The target is the tunicamycin resistance protein from Eubacteriales.

Target sequence: MIYWINGAYGVGKSTVAEQLRAKLPKAHIFDAEEVGNAVRDNYPEECKHSIIFEGYPLWRELNCKLLKDICSKYDGDIIVPMTLVLDVSYTEIIQRLTDGGISVGYVILDGDRQTIHDRIIKRGEDEECWCMNNIQTCLDAQCGDMRAEHINTVGRTPGEIADEIIKRFESL

Starting nanobody, numbered sequentially along the chain: QVQLQESGGGLVQAGGSLRLSCAASGSISSIFQMTWYRQAPGKQREWVATMASGGRTKYASSVEGRFTLSRDNAKNTVYLQMNSLKPEDTAVYYCNLLDTRGSYWGQGTQVTVSS

All structures and binding outcomes described here were computed rather than measured.

The first mutant had glutamate in place of Gln33, in the nanobody's CDR1. The glutamine had hydrogen-bonded to the target's Ser50 and to the backbone of Ile51, both in a loop. This mutant ranked better than the starting design and became the incumbent. Glutamate kept those bonds and added one to the backbone of the target's Ile52, although the binder's Thr50 lost contact with Ile51. A carboxylate accepts hydrogen bonds at both oxygens, which probably suited the loop's backbone NH groups.

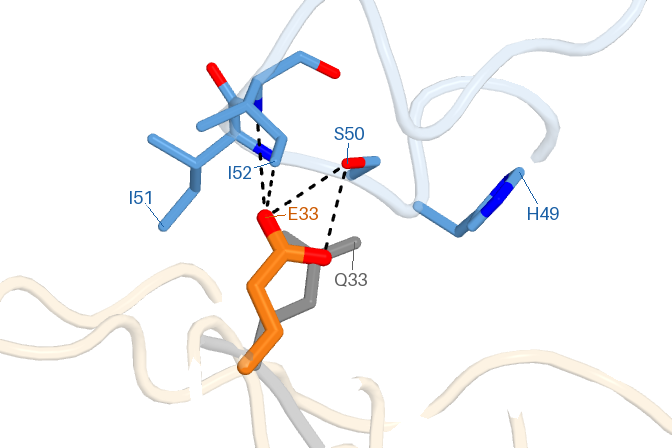
Glutamate in place of Gln33 beside the target's His49 to Ile52, with the old side chain gray, the new one orange and target residues blue. Throughout, dashed lines are the polar contacts of just the one model drawn; only those that persist from model to model count as bonds in the text.

Two mutations came next: isoleucine in place of Phe32 in CDR1, and serine in place of Gly54 in CDR2. The phenylalanine had rested against the target's Val85, Leu86, Thr137 and Ala141, while the glycine had grazed Asn133. The pair outperformed the incumbent in silico and was carried forward. Ile32 lay against the target's Ile52, Val85 and Leu86, and Ser54 met Asn133. The binder's Thr50 regained Ile51, its Thr100 reached Ala141, and its Ser53 lost a hydrogen bond to Asn134. A branched aliphatic side chain may have fitted the hydrophobic patch better than a ring, but neither mutation could be credited alone.

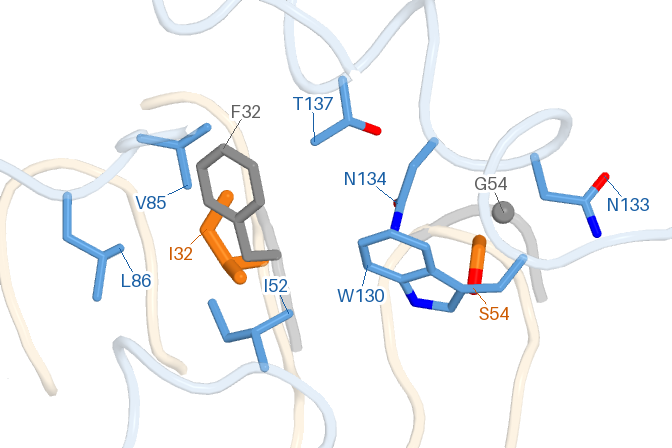
Isoleucine in place of Phe32 and serine in place of Gly54, with the target's Ile52, Val85, Leu86, Asn133 and Asn134.

Lysine in place of Glu33 was combined with leucine in place of Ser53, in CDR2. The glutamate had bonded to the target's loop from Ser50 to Ile52, and the serine now bonded to Thr137, in a helix. The mutant ranked far worse. It could not be placed reliably on the target, so its contacts were unknown. Reversing a charge and removing a hydroxyl could each have disrupted hydrogen bonding.

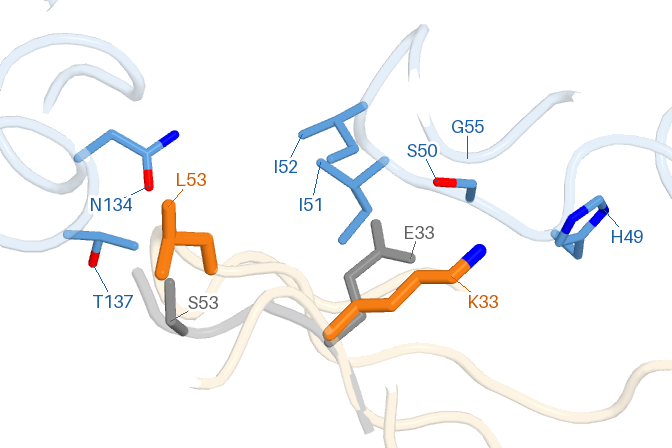
Lysine in place of Glu33 and leucine in place of Ser53, laid onto the incumbent's pose near the target's Ser50, Ile51 and Thr137.

Another mutant carried glycine in place of Ser30, a CDR1 residue that had only brushed the target's Asp140 and Ala141. The ranking was about the same, and the incumbent stayed. Glycine made no lasting contact, which suggested that the serine had contributed little.

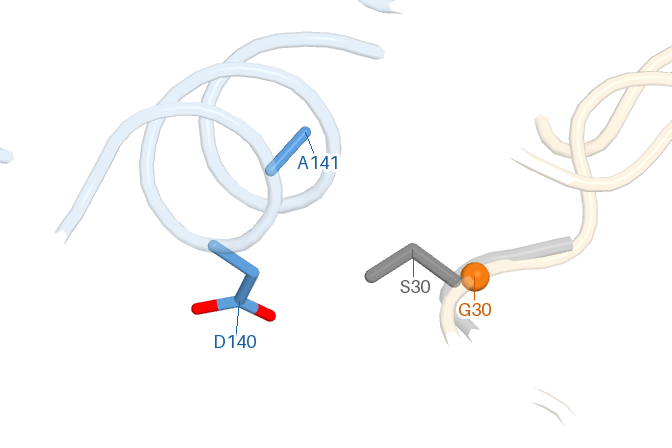
Glycine in place of Ser30, near the target's Asp140 and Ala141.

In CDR2, histidine was tried in place of Arg56, which had leaned on the target's Ile51. Predicted binding was essentially unchanged, and arginine was retained. Histidine only skimmed Ile51, so neither close packing nor a full positive charge seemed necessary here.

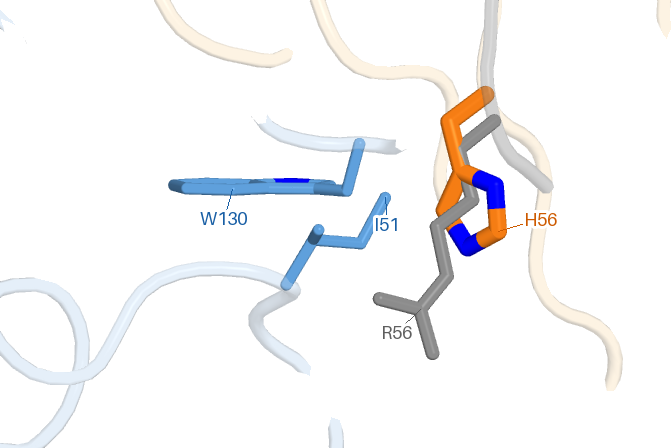
Histidine in place of Arg56, with the target's Ile51 and Trp130.

Tryptophan in place of Glu33 was then paired with tyrosine in place of Ser53, replacing the hydrogen-bond partners of the target's Ser50 loop and Thr137. This mutant was expected to be a much weaker binder than the incumbent. No dependable pose emerged. The large rings may have crowded the interface, though their separate effects were unknown.

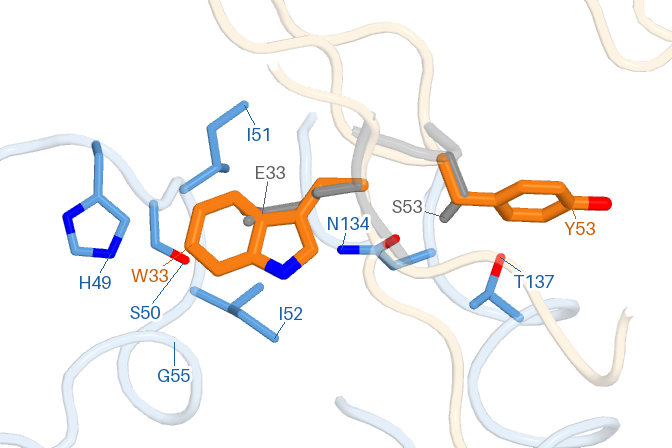
Tryptophan in place of Glu33 and tyrosine in place of Ser53, laid onto the incumbent's pose near the target's Ser50, Ile51 and Thr137.

The next mutation put isoleucine in place of Ser30, which had lain just within reach of the target's Asp140 and Ala141. It ranked better, and the mutant became the incumbent. Isoleucine settled against Asp140. Since it could form no side-chain hydrogen bond, the gain probably came from covering more of the helix surface.

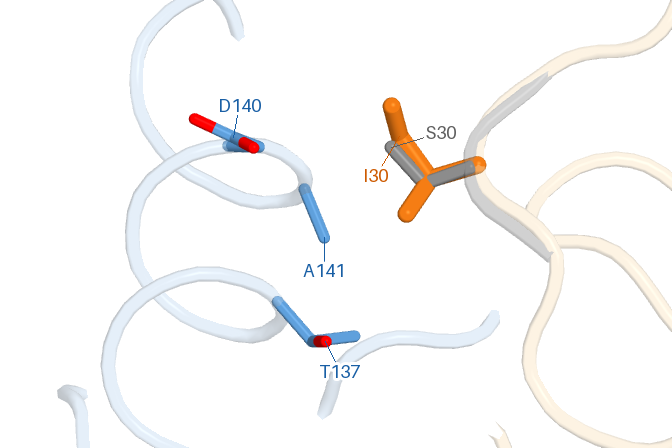
Isoleucine in place of Ser30, with the target's Thr137, Asp140 and Ala141.

In CDR3, leucine was introduced in place of Arg101, which had made only glancing contact with the target's Asp87. The mutant underperformed in silico by a wide margin. Leucine actually made closer contact with Asp87, so lost packing was not the explanation. Arginine may have attracted the aspartate at a distance, as an uncharged side chain could not.

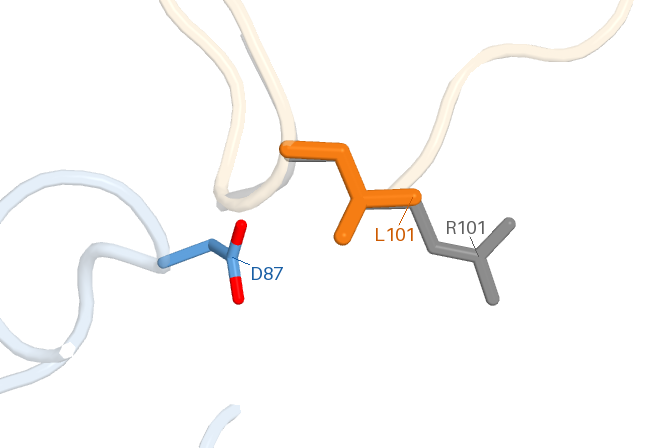
Leucine in place of Arg101, beside the target's Asp87.

Tyrosine in place of Arg56 again changed a residue resting on the target's Ile51. It ranked level with the incumbent and was not adopted. The ring kept that contact, while the binder's Glu33 lost its bond to the Ile52 backbone and its Lys58 left Ile51. As with histidine, the position appeared tolerant.

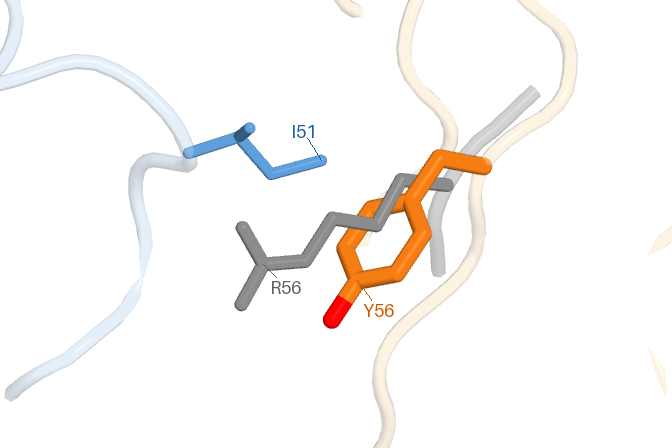
Tyrosine in place of Arg56, beside the target's Ile51.

One mutant combined leucine in place of Thr57, in CDR2, with leucine in place of Thr100, in CDR3. Thr57 had scarcely reached the target's Ile51, whereas Thr100 had formed a backbone-to-backbone hydrogen bond with Asp87 and touched Ala141. Far weaker binding was predicted. The pose was too uncertain to interpret. Leucine at position 100 might have disturbed the backbone pairing, but the loss could not be assigned to either mutation.

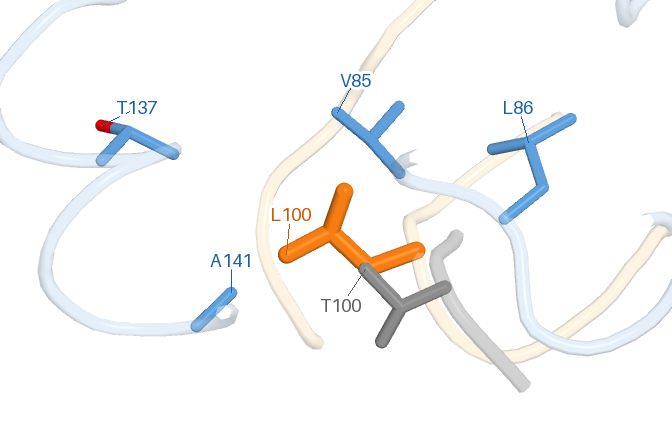
Leucine in place of Thr100, one of the mutant's two mutations, with the target's Val85, Leu86, Thr137 and Ala141.

Lysine in place of Glu33 was also tested alone, removing the carboxylate that had bonded to the target's Ser50, Ile51 and Ile52. It ranked far worse than the incumbent. The nanobody took a different pose, in which lysine hydrogen-bonded to the target's Thr137 and formed a salt bridge with Asp140. Lysine's amino group donates hydrogen bonds, so it probably could not serve a loop that needed an acceptor, and the new contacts did not compensate.

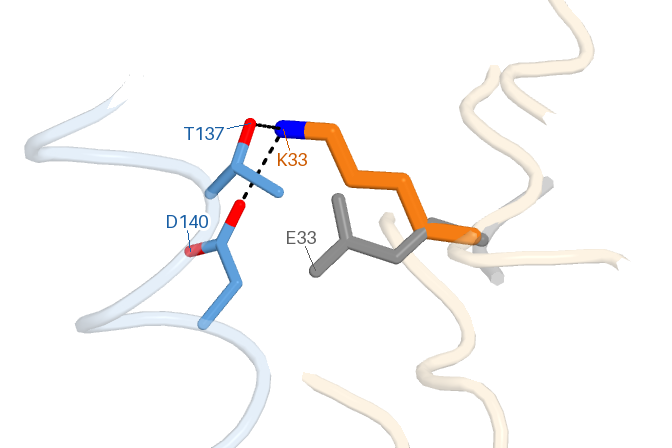
Lysine in place of Glu33 near the target's Thr137 and Asp140, with the old binder laid onto the new pose.

Threonine in place of Ser53 added a methyl group to the residue that had hydrogen-bonded to the target's Thr137. The ranking hardly moved, and serine stayed. Threonine only grazed Thr137, and the binder's Ile32 lost contact with Leu86. The bond to Thr137 therefore seemed dispensable, at least with a small polar replacement.

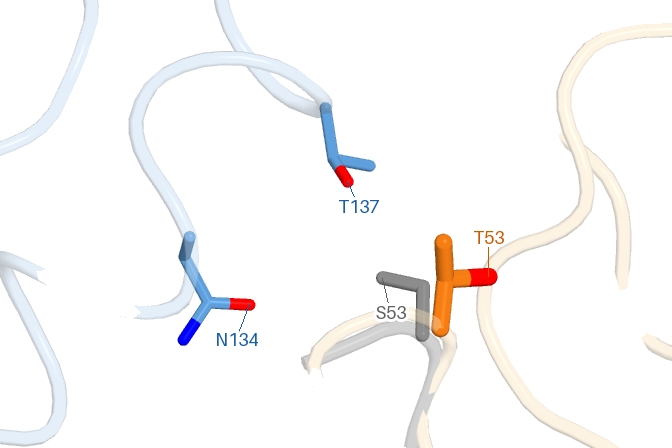
Threonine in place of Ser53, with the target's Asn134 and Thr137.

A further mutant had tyrosine in place of Arg101, the residue at the fringe of the target's Asp87. It was expected to be a far weaker binder. Tyrosine lay against Asp87, as leucine had. That both uncharged replacements fared poorly despite closer contact supported a role for the positive charge, although no salt bridge had been seen.

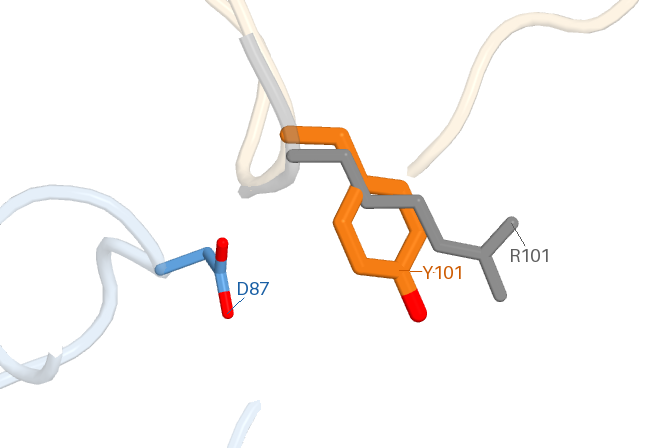
Tyrosine in place of Arg101, beside the target's Asp87.

Phenylalanine was placed in CDR2 in place of the binder's Thr50, which had hydrogen-bonded to the backbone of the target's His49 and touched Ile51. The mutant ranked much worse. The ring contacted His49 and Ile51 but could not make the hydrogen bond. The binder's Ile32 also lost Val85, Glu33 lost its bond to Ile52, and Lys58 lost Ile51, suggesting that the added bulk had pushed the surfaces apart.

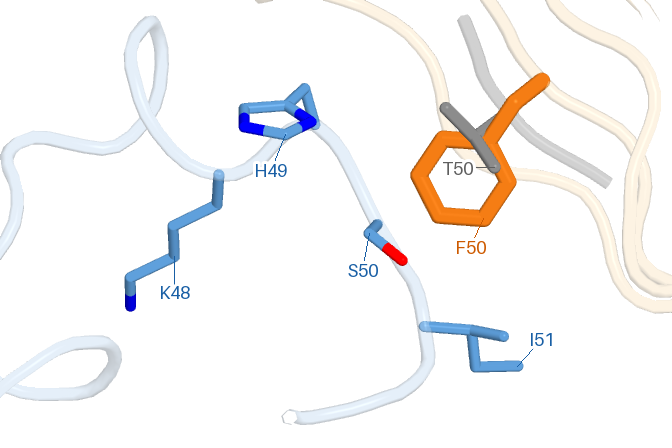
Phenylalanine in place of the binder's Thr50, with the target's Lys48 to Ile51.

Threonine in place of Ile30 altered the side chain lying against the target's Asp140. The two designs performed about equally in silico, so isoleucine was kept. Threonine rested on the target's Ala141 instead. Both residues branch at the beta carbon, and that shape may have mattered more than hydrophobicity.

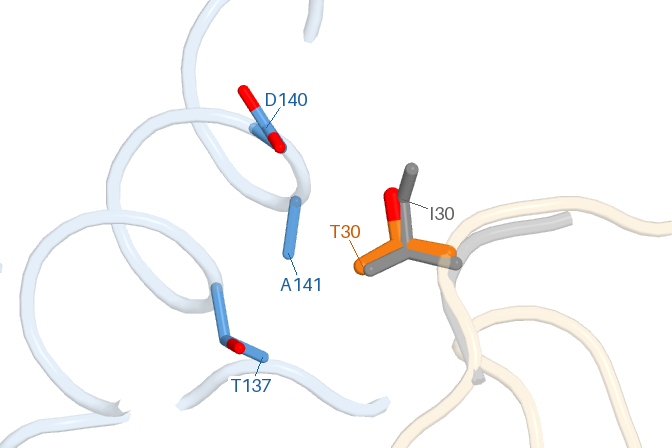
Threonine in place of Ile30, with the target's Thr137, Asp140 and Ala141.

Histidine was next tried in place of Lys58, in CDR2. The lysine had hydrogen-bonded to the backbone of the target's Lys48 and Ser50 and had lain along Lys48 and Ile51. This mutant underperformed in silico. Histidine held no steady contact, probably because it was too short to reach the backbone carbonyls. The binder's Tyr37 gained contact with His49, but Ile32 lost Val85 and Leu86, and Glu33 lost its bond to Ile52.

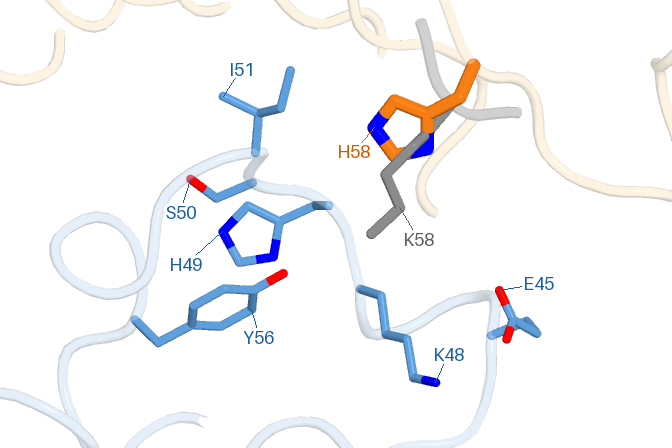
Histidine in place of Lys58, with the target's Lys48 to Ile51.

Serine in place of Ile30 and phenylalanine in place of Ile32 together restored the starting residues at those positions. Ile30 had touched the target's Asp140, and Ile32 had touched Ile52, Val85 and Leu86. The mutant ranked worse than the incumbent. Ser30 bonded to the backbone of the target's Ala141, and Phe32 exchanged Ile52 for Thr137 and Ala141. The binder's Ser53 switched from Thr137 to Asn134, and its Thr100 lost Ala141. The ring may have displaced these neighbors, but serine had already ranked below isoleucine at position 30, so phenylalanine's share remained uncertain.

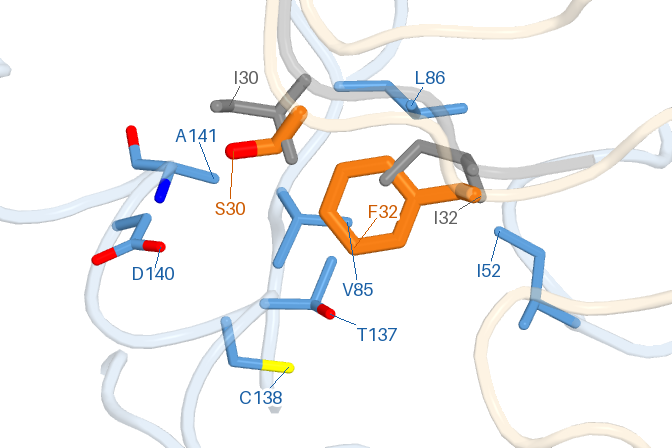
Serine in place of Ile30 and phenylalanine in place of Ile32, with the target's Ile52, Val85, Leu86, Thr137, Asp140 and Ala141.

The best design overall carried isoleucine in place of Ser30, isoleucine in place of Phe32, glutamate in place of Gln33 and serine in place of Gly54. It ranked far better than the starting nanobody, and its interface was predicted with confidence.

Final sequence: QVQLQESGGGLVQAGGSLRLSCAASGSISIIIEMTWYRQAPGKQREWVATMASSGRTKYASSVEGRFTLSRDNAKNTVYLQMNSLKPEDTAVYYCNLLDTRGSYWGQGTQVTVSS

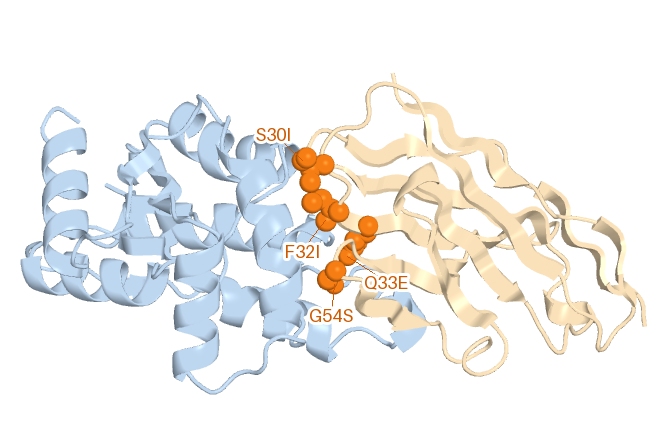
The final complex, with the target pale blue, the binder pale orange and the side chains that differ from the start as orange spheres.

The predictions favored a binder that hydrogen-bonded to the backbone of the target's loop from Lys48 to Ile52. That called for an acceptor at binder position 33, where glutamate did best, a small hydroxyl-bearing residue at 50 and a long donor such as lysine at 58. The binder's Trp47, never varied, lay against Glu46 and His49. The target's Ile52, Val85 and Leu86 accommodated isoleucine at 32, adopted together with serine at 54, while the helix at Asp140 and Ala141 favored a beta-branched residue at 30. Near the target's Asp87, the predictions favored keeping Arg101, and the best design also preserved the backbone pairing of Thr100. Position 56 was tolerant, and 53 accepted serine or threonine. The changes to avoid were lysine at 33, a bulky ring at 50, histidine at 58 and uncharged replacements at 101, along with the paired bulky substitutions at 33 and 53 or at 57 and 100.